# Fitting a minibinder to a sigma factor surface

The surface this binder covers has two helical patches. One mixes charged side chains with a tryptophan and a proline, while the other is rich in leucines and aromatic rings. Both belong to the target, an RNA polymerase sigma-70 region 2 domain-containing protein from Actinomycetes, which the 67-residue minibinder meets with its second and third helices.

Target sequence: MQDQPNAELLALAHAGDQHAWQEIIDRHIRLVWAVARSHRLSPEDAADVNQAVWLILAENLTTIRNPERLSAWLATTARRESLAVLRLRGREQPVDLWDSVDEDPTPEDLVVDLDTDSHLWRAYTGLTDRCRQILHLFAFAPEMPFQQVAAAVGIPSNSLGPTRGRCLDVLRRRLARMEVVR

Starting binder: MIEEFERAFRENPGNPAGIARVLRIYMRVLREMRRRGASDDEIRELIRLAERYARRKLIQWLRRRLR

A model of the two together, with the target as the first chain:
């Protein structure tokens, strides 16, 4: 079930097996979501991109014969659909983390380390777009191949690890300054 | 319907399977709310909760990486 290879799932889905179809979606929904969100789509637009990607996959199952290419194909399709949504909006304005952040805490939020989490959140939102994009993708879609992450953020694959390290170092320094300086 | 998403949010602390489940429920709830003609305010509340979930997951991941 969870251990079935993608090749078997693709063949079953092509034959109309709805359980195989759902398993393909379950394995890849985080990847498609993360790509859409990395383009600063709202959660509502990201859901629409997700829906479109699954429809496009269903229409093109026969063209995907190599299961190693399924994740890459999905990432490419999600990027293309995300960019199409941005074109329809006629803007590149961010509508994600800091424009839509709810300032009203839940009871669980009130028991979390609010001082440390608040400083960390502010430090994160102060990072460059590239750093935020990289860290977001690793947090939500750690299974995404390094080549796909690098392509999504526009850097060479062999630069991704060092760049992520620098992003984390910047974040550490900003956080330390906030905890010491008023 | 939003209560179902809130429960998924609380019960799924952010491992890969949990994130996938939360996303599935989010997308199903959003689709059903649209189908039933939910108000703009109701949909904005769902979006606000989805952003809060994303913020918590990201902060938890970052804390582990910065340790």
């Amino acid at each position: 079930m969870q251990d079935q290879p993608n090749a078997e799932l693709l063949a079953l889905a092509h034959a109309g097996d709805q359980h195989a179809w759902q398993e393909i979606i379950d394995r890849h929904i985080r990847l498609v979501w993360a790509v859409a969100r990395s383009h600063r789509l709202s959660p509502e637009d990201a859901a629409d991109v997700n829906q479109a990607v699954w429809l496009i996959l269903a229409e093109n199952l026969t063209t995907i014969r190599n299961p190693e290419r399924l994740s890459a194909w999905l990432a490419t399709t999600a990027r293309r659909e995300s960019l199409a949504v941005l074109r329809l909006r006629g803007r590149e304005q961010p509508v994600d983390l800091w424009d839509s952040v709810d300032e009203d805490p839940t009871p669980e939020d009130l028991v979390v380390d609010l001082d440390t989490d608040s400083h960390l959140w502010r430090a994160y939102t102060g990072l460059t777009d590239r750093c935020r994009q990289i860290l977001h993708l690793f947090a939500f879609a750690p299974e995404m191949p390094f080549q796909q992450v690098a392509a999504a953020v526009g850097i060479p694959s062999n630069s991704l690890g060092p760049t992520r390290g620098r992003c984390l170092d910047v974040l550490r320094r900003r956080l330390a300054r906030m905890e010491v300086v008023r | 319907m939003i209560e179902e998403f809130e429960r998924a949010f609380r019960e799924n602390p952010g491992n890969p399977a949990g994130i996938a489940r939360v996303l599935r429920i989010y997308m199903r709830v959003l689709r059903e709310m649209r189908r039933r003609g939910a108000s703009d305010d109701e949909i904005r509340e769902l979006i606000r909760l989805a952003e809060r979930y994303a913020r918590r997951k990201l902060i938890q991941w970052l804390r582990r990486r910065l340790r």

Every structure and effect described here comes from computing and comparing models, not from measurement.

## Trial 1

Binder Ile43 only grazes target Glu44, while Leu62, also in helix 3, rests against target Leu120, Tyr124 and Leu171. Do Ile43 to Tyr and Leu62 to Tyr weaken or strengthen the association?

Result: They greatly weaken the predicted association. Tyr43 stays marginal, and Tyr62 trades target Tyr124 for Leu168. Contacts with target Asp26, Trp121 and Arg172 are lost elsewhere. A large, polar-tipped ring probably fits poorly where Leu62 sat, though neither mutation is tested alone.

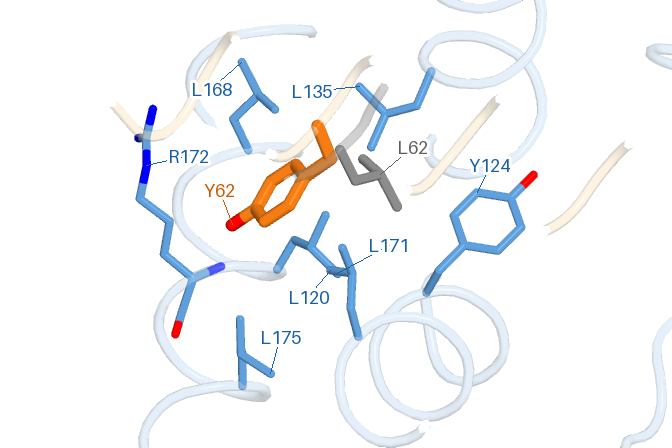
Leu62 to Tyr, with the old side chain gray, the new one orange and target residues, including Leu120, Tyr124 and Leu171, blue. Each close-up shows one of several predicted models, with close polar atoms joined by dashes; the discussion ignores those that don't recur across predictions.

## Trial 2

In binder helix 2, Pro16 touches target Arg30. Binder Tyr26 lies against target Trp33 and Pro43 and hydrogen-bonds to the backbone of Pro43 and Glu44. Would Pro16 to Trp with Tyr26 to Gln hurt the binder's grip?

Result: Yes, predicted binding is far weaker. Neither new residue holds a steady contact, the binder shifts, and helix 2 loses further packing against target Ile29 and Arg30. Bulk at position 16, lost hydrophobic surface at 26, or both could be responsible.

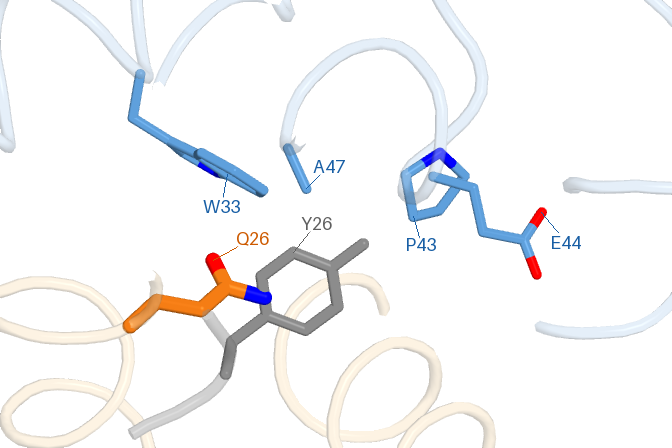
Tyr26 to Gln beside target Trp33, Pro43 and Glu44.

## Trial 3

Binder Arg24 forms a salt bridge with target Asp26, and Arg31, further along helix 2, brushes target Gln51. True or false: with Arg24 to Lys and Arg31 to Glu, the binder no longer binds as well as the best design so far.

Result: False; it is predicted to bind about as well. Lys24 keeps the bridge and hydrogen-bonds to target Gln22, while Glu31 remains peripheral. Either positive side chain seems to serve at position 24.

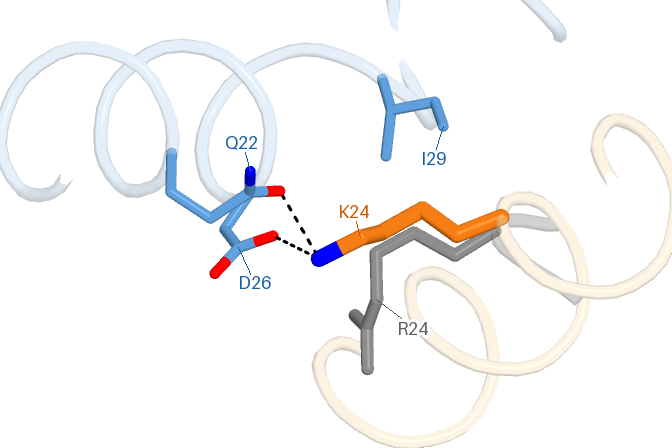
Arg24 to Lys near target Gln22, Asp26 and Ile29.

## Trial 4

Binder Tyr26 and, from helix 3, Ile47 both meet target Pro43 and Glu44, and the tyrosine also covers target Trp33. Are Tyr26 to Leu and Ile47 to Val tolerated without loss of affinity?

Result: Yes, computed affinity is essentially unchanged. Leu26 keeps only target Trp33, and Val47 only target Pro43. Hydrophobic cover of the tryptophan may matter more than the tyrosine's hydrogen bonds.

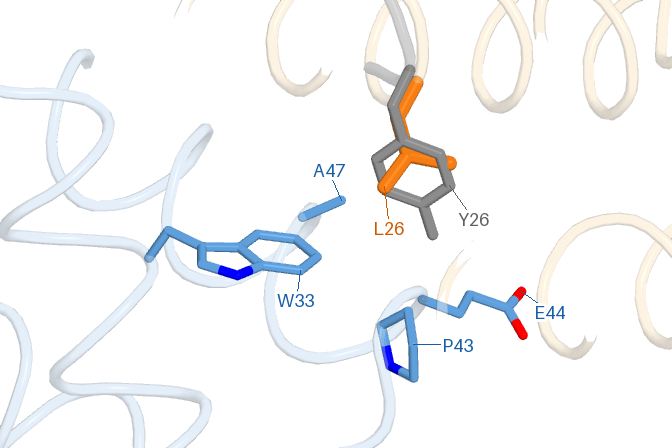
Tyr26 to Leu with target Trp33, Pro43 and Glu44.

## Trial 5

Arg10 in binder helix 1 hardly reaches target Glu108. Glu51 in helix 3 forms a salt bridge with target Arg37 and touches Pro43. Could Arg10 to His and Glu51 to Asp cost the binder some grip?

Result: No, the modelled grip stays much as before. His10 makes no lasting contact, and Asp51 retains both partners, so the shorter acid apparently reaches far enough.

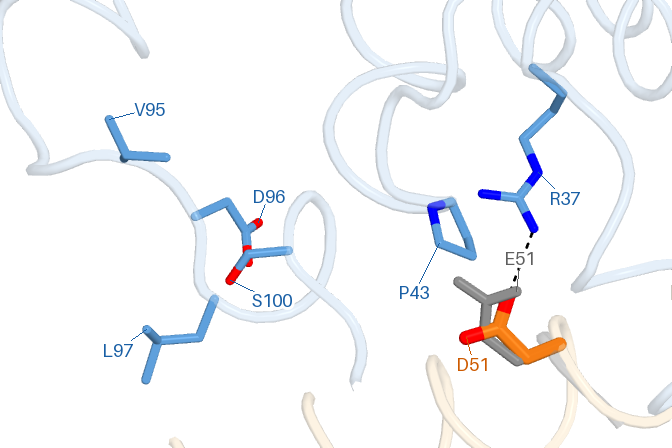
Glu51 to Asp near target Arg37 and Pro43.

## Trial 6

Along binder helix 3, Ile47 contacts target Pro43 and Glu44, and Leu58 leans on target Tyr124. Do Ile47 to Tyr and Leu58 to Phe weaken or strengthen the association?

Result: They weaken it in the prediction. Tyr47 keeps only target Pro43, whereas Phe58 adds target Trp121, Leu135, His136, Ala139 and Phe140. The contacts do not readily explain the decline, although either rigid ring might be awkward to accommodate.

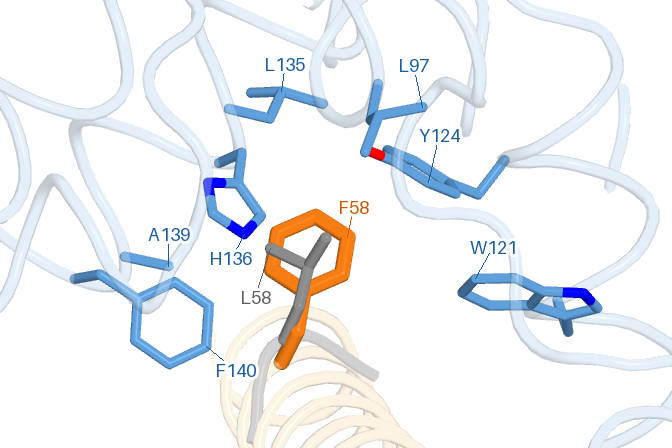
Leu58 to Phe among target Trp121, Tyr124, His136 and Phe140.

## Trial 7

Leu23 in binder helix 2 nestles against target Ile29, Arg30 and Trp33. Leu66, near the end of helix 3, meets target Leu120, Leu171 and Arg172. Would Leu23 to Met with Leu66 to Tyr hurt the grip?

Result: Yes, binding is expected to weaken. Met23 loses target Ile29, and Tyr66 merely skims target Arg172. Hydrophobic packing thins on both patches, and either loss could account for the outcome.

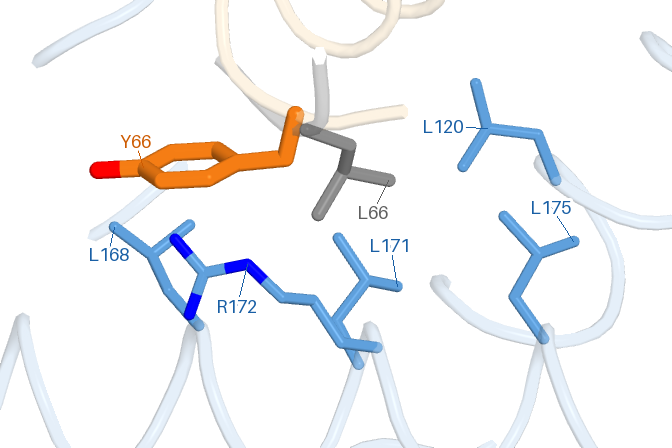
Leu66 to Tyr beside target Leu120, Leu171 and Arg172.

## Trial 8

Binder Tyr26 hydrogen-bonds to the target backbone at Pro43 and Glu44. Arg52 in helix 3 does so at target Asp104 and also touches Thr106. True or false: with Tyr26 to Phe and Arg52 to Glu, binding falls below that of the best design so far.

Result: False; predicted binding is about equal. Phe26 lacks the hydrogen bonds but still covers target Trp33 and Pro43, and Glu52 has no stable partner. These polar contacts therefore look dispensable.

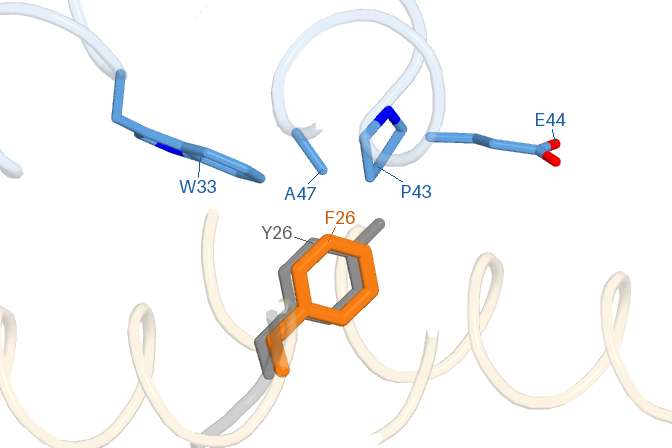
Tyr26 to Phe next to target Trp33 and Pro43.

## Trial 9

Ala20 in binder helix 2 lightly touches target Asp26, Ile29 and Arg30. Trp61 in helix 3 lies on target Leu135, Phe138 and Ala139. Are Ala20 to Gln and Trp61 to Phe tolerated without loss of affinity?

Result: Yes, modelled affinity holds steady. Gln20 remains marginal, and Phe61 gives up only target Leu135. Elsewhere, contacts form with target Phe140 and Trp121, while one with Ile29 lapses. A smaller aromatic ring appears sufficient at position 61.

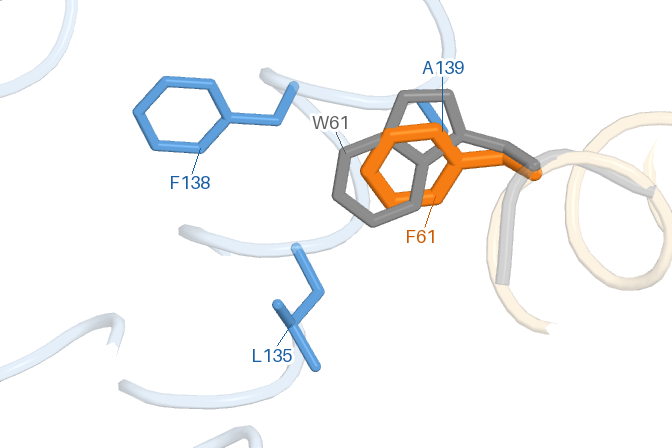
Trp61 to Phe with target Leu135, Phe138 and Ala139.

## Trial 10

Binder Glu51 meets target Arg37 and Pro43, and binder Leu58 meets target Tyr124. Could Glu51 to Asp and Leu58 to Met loosen the grip?

Result: No, the predicted grip is about the same. Asp51 keeps its partners, and binder Arg24 loses its packing against target Asp26. Met58 reaches the same residues as Phe58 in trial 6, perhaps fitting more easily because it is flexible. Touching more of the target does not guarantee a gain.

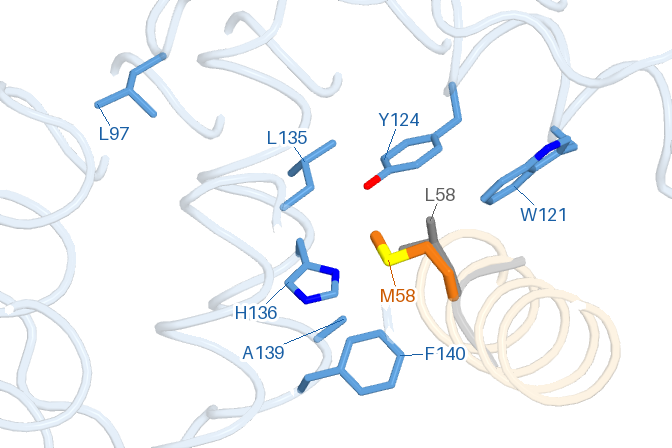
Leu58 to Met among target Trp121, Tyr124, His136 and Phe140.

## Trial 11

In binder helix 2, Leu23 sits against target Ile29, Arg30 and Trp33, and Arg34 forms salt bridges with target Glu44 and Asp48. Do Leu23 to Ile and Arg34 to Ala weaken or strengthen the association?

Result: They weaken the computed association. Ile23 keeps the leucine's partners, though binder Met27 slips off target Ile29. Ala34 makes no steady contact, so losing the positive charge opposite the target's acids is the likelier cause.

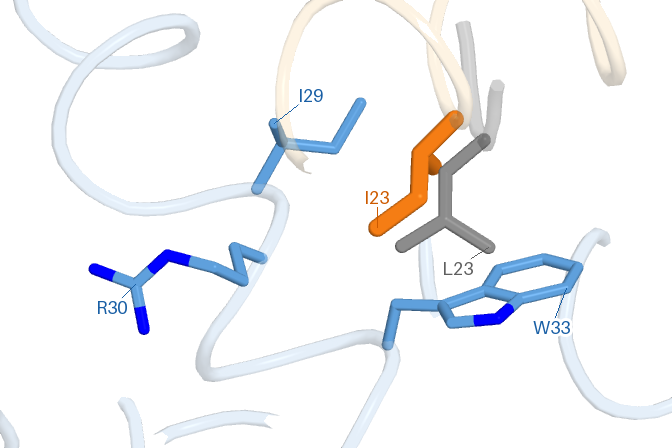
Leu23 to Ile beside target Ile29, Arg30 and Trp33.

## Trial 12

Binder Ile47 touches target Pro43 and Glu44. One helical turn away, Glu51 touches the same proline and pairs with target Arg37. Would Ile47 to Asn with Glu51 to Asp hurt the grip?

Result: No, the predicted grip improves, and both mutations are carried forward, replacing the starting binder as the best design so far. Both new residues touch target Pro43, and Asp51 keeps the salt bridge. Binder Leu58 gains target Phe140, while binder Tyr26 loses its hydrogen bond to Pro43.

Asp51 brings no gain in trials 5 and 10, which points to Asn47 or the combination. A small polar residue may suit the neighbourhood of target Glu44, but the contacts leave the reason unclear.

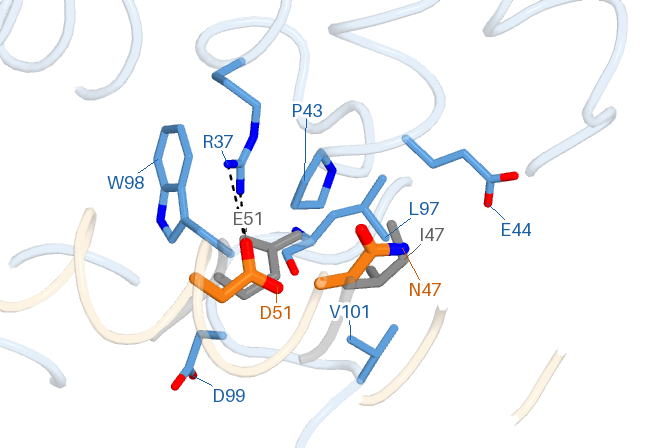
Ile47 to Asn and Glu51 to Asp near target Arg37, Pro43 and Glu44.

## Trial 13

Binder Pro16 rests on target Arg30, and Ile59 in helix 3 on target Asp117, Leu120 and Trp121. True or false: with Pro16 to Gly and Ile59 to Lys, the binder no longer matches the best design so far.

Result: False; it is modelled to bind about as well. Gly16 makes a backbone hydrogen bond to target Arg30, and Lys59 keeps the isoleucine's partners, although binder Leu66 loses target Leu120. Lysine's long hydrocarbon stem probably supplies the packing.

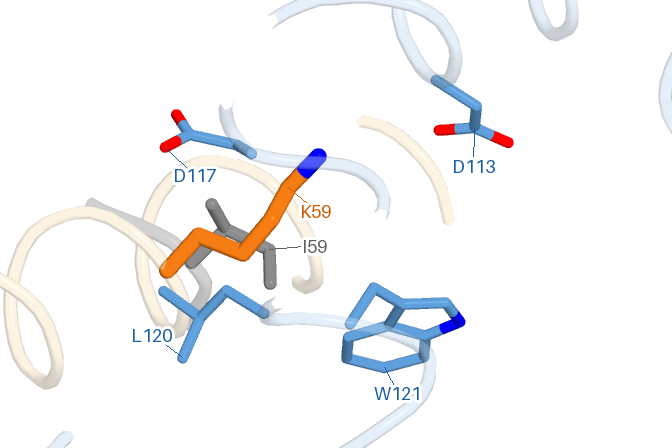
Ile59 to Lys with target Asp117, Leu120 and Trp121.

## Trial 14

Binder Leu23 contacts target Ile29, Arg30 and Trp33, while Ala54 in helix 3 scarcely reaches target Phe140. Are Leu23 to Ile and Ala54 to Glu tolerated without loss of affinity?

Result: Yes, and predicted affinity even improves, so both join the best design so far. Ile23 keeps the same partners. Glu54 lies against target Arg37 and Phe140, forms a salt bridge with that arginine and hydrogen-bonds to target His136. Binder Arg63 also gains target Thr116. The glutamate plausibly helps by linking the two patches, though its effect is not isolated.

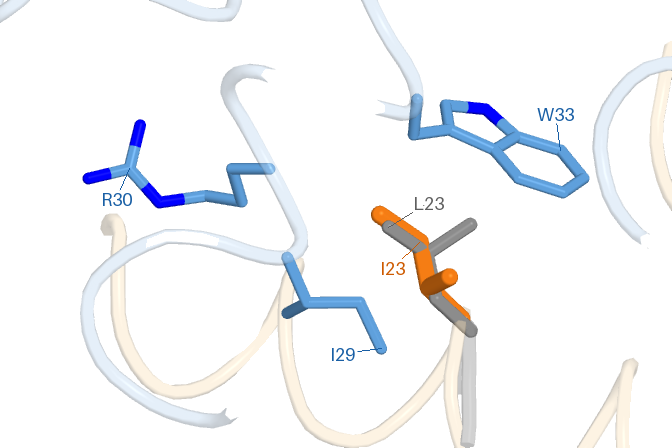
Leu23 to Ile with target Ile29, Arg30 and Trp33.

## Trial 15

Binder Arg24 pairs with target Asp26, and Arg55 in helix 3 lies along target Trp121. Could Arg24 to Lys and Arg55 to Glu cost the binder some grip?

Result: No, the computed grip hardly changes. Lys24 keeps the salt bridge and touches target Ile29, while Glu55 stays on Trp121. Elsewhere, packing is gained at target Glu44 and lost at Thr116 and Leu120. Position 55 seems indifferent to the sign of its charge.

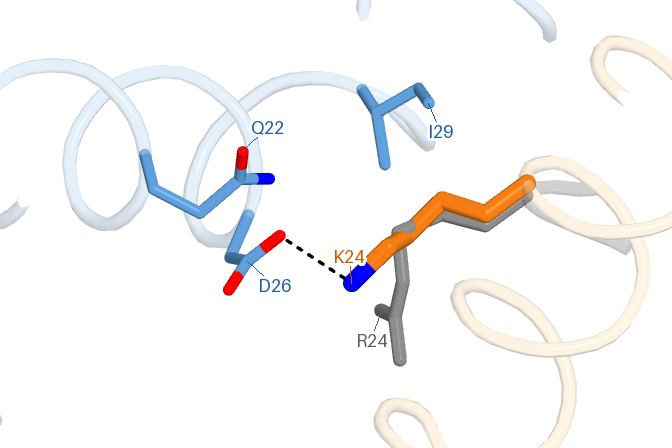
Arg24 to Lys beside target Gln22, Asp26 and Ile29.

## Trial 16

In binder helix 2, Arg24 bridges to target Asp26, and Met27 touches target Ala47 and Asn50. Do Arg24 to Lys and Met27 to Leu weaken or strengthen the association?

Result: They are predicted to do neither. Lys24 preserves the bridge, and Leu27 keeps target Ala47 but not Asn50. Binder Tyr26 also loses touch with Ala47. The lost contacts apparently contribute little.

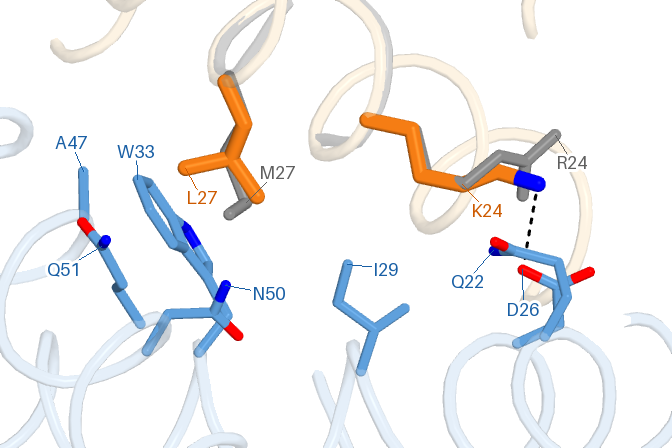
Arg24 to Lys and Met27 to Leu near target Asp26, Ala47 and Asn50.

## What the target wants

The best design overall comes from trial 14. It carries Leu23 to Ile, Ile47 to Asn, Glu51 to Asp and Ala54 to Glu, and is predicted to bind better than the start, with a confidently modelled interface.

Final binder: MIEEFERAFRENPGNPAGIARVIRIYMRVLREMRRRGASDDEIRELNRLADRYERRKLIQWLRRRLR

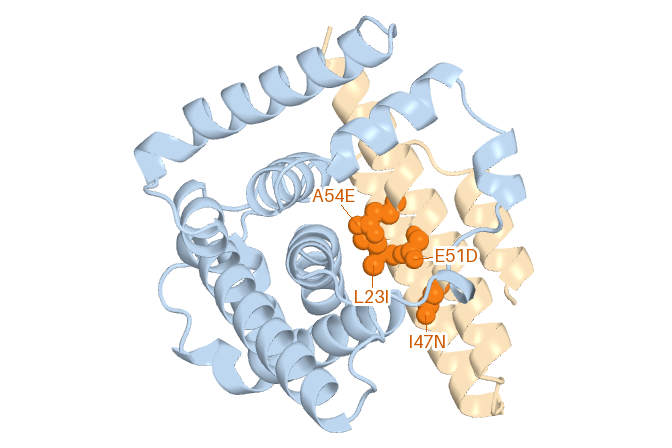
The whole final complex, with the target pale blue, the binder pale orange and side chains that differ from the start as orange spheres.

Because the mutations come in pairs, lessons about single positions are inferences. On binder helix 2, the predictions favor a branched aliphatic residue at 23 and a hydrophobic one at 26, both against target Trp33. They also favor keeping arginine or lysine at 24, facing target Asp26, and arginine at 34, facing target Glu44 and Asp48.

On helix 3, they favor asparagine at 47 together with acids at 51 and 54, around target Pro43 and Arg37. Against the hydrophobic patch, leucine or methionine serves at 58 and an aromatic ring at 61, with leucines retained at 62 and 66.

The changes to avoid are those found in designs predicted to bind less well: tyrosine at 47, 62 or 66, phenylalanine at 58, tryptophan at 16, methionine at 23, glutamine at 26, and removal of the charge at 34.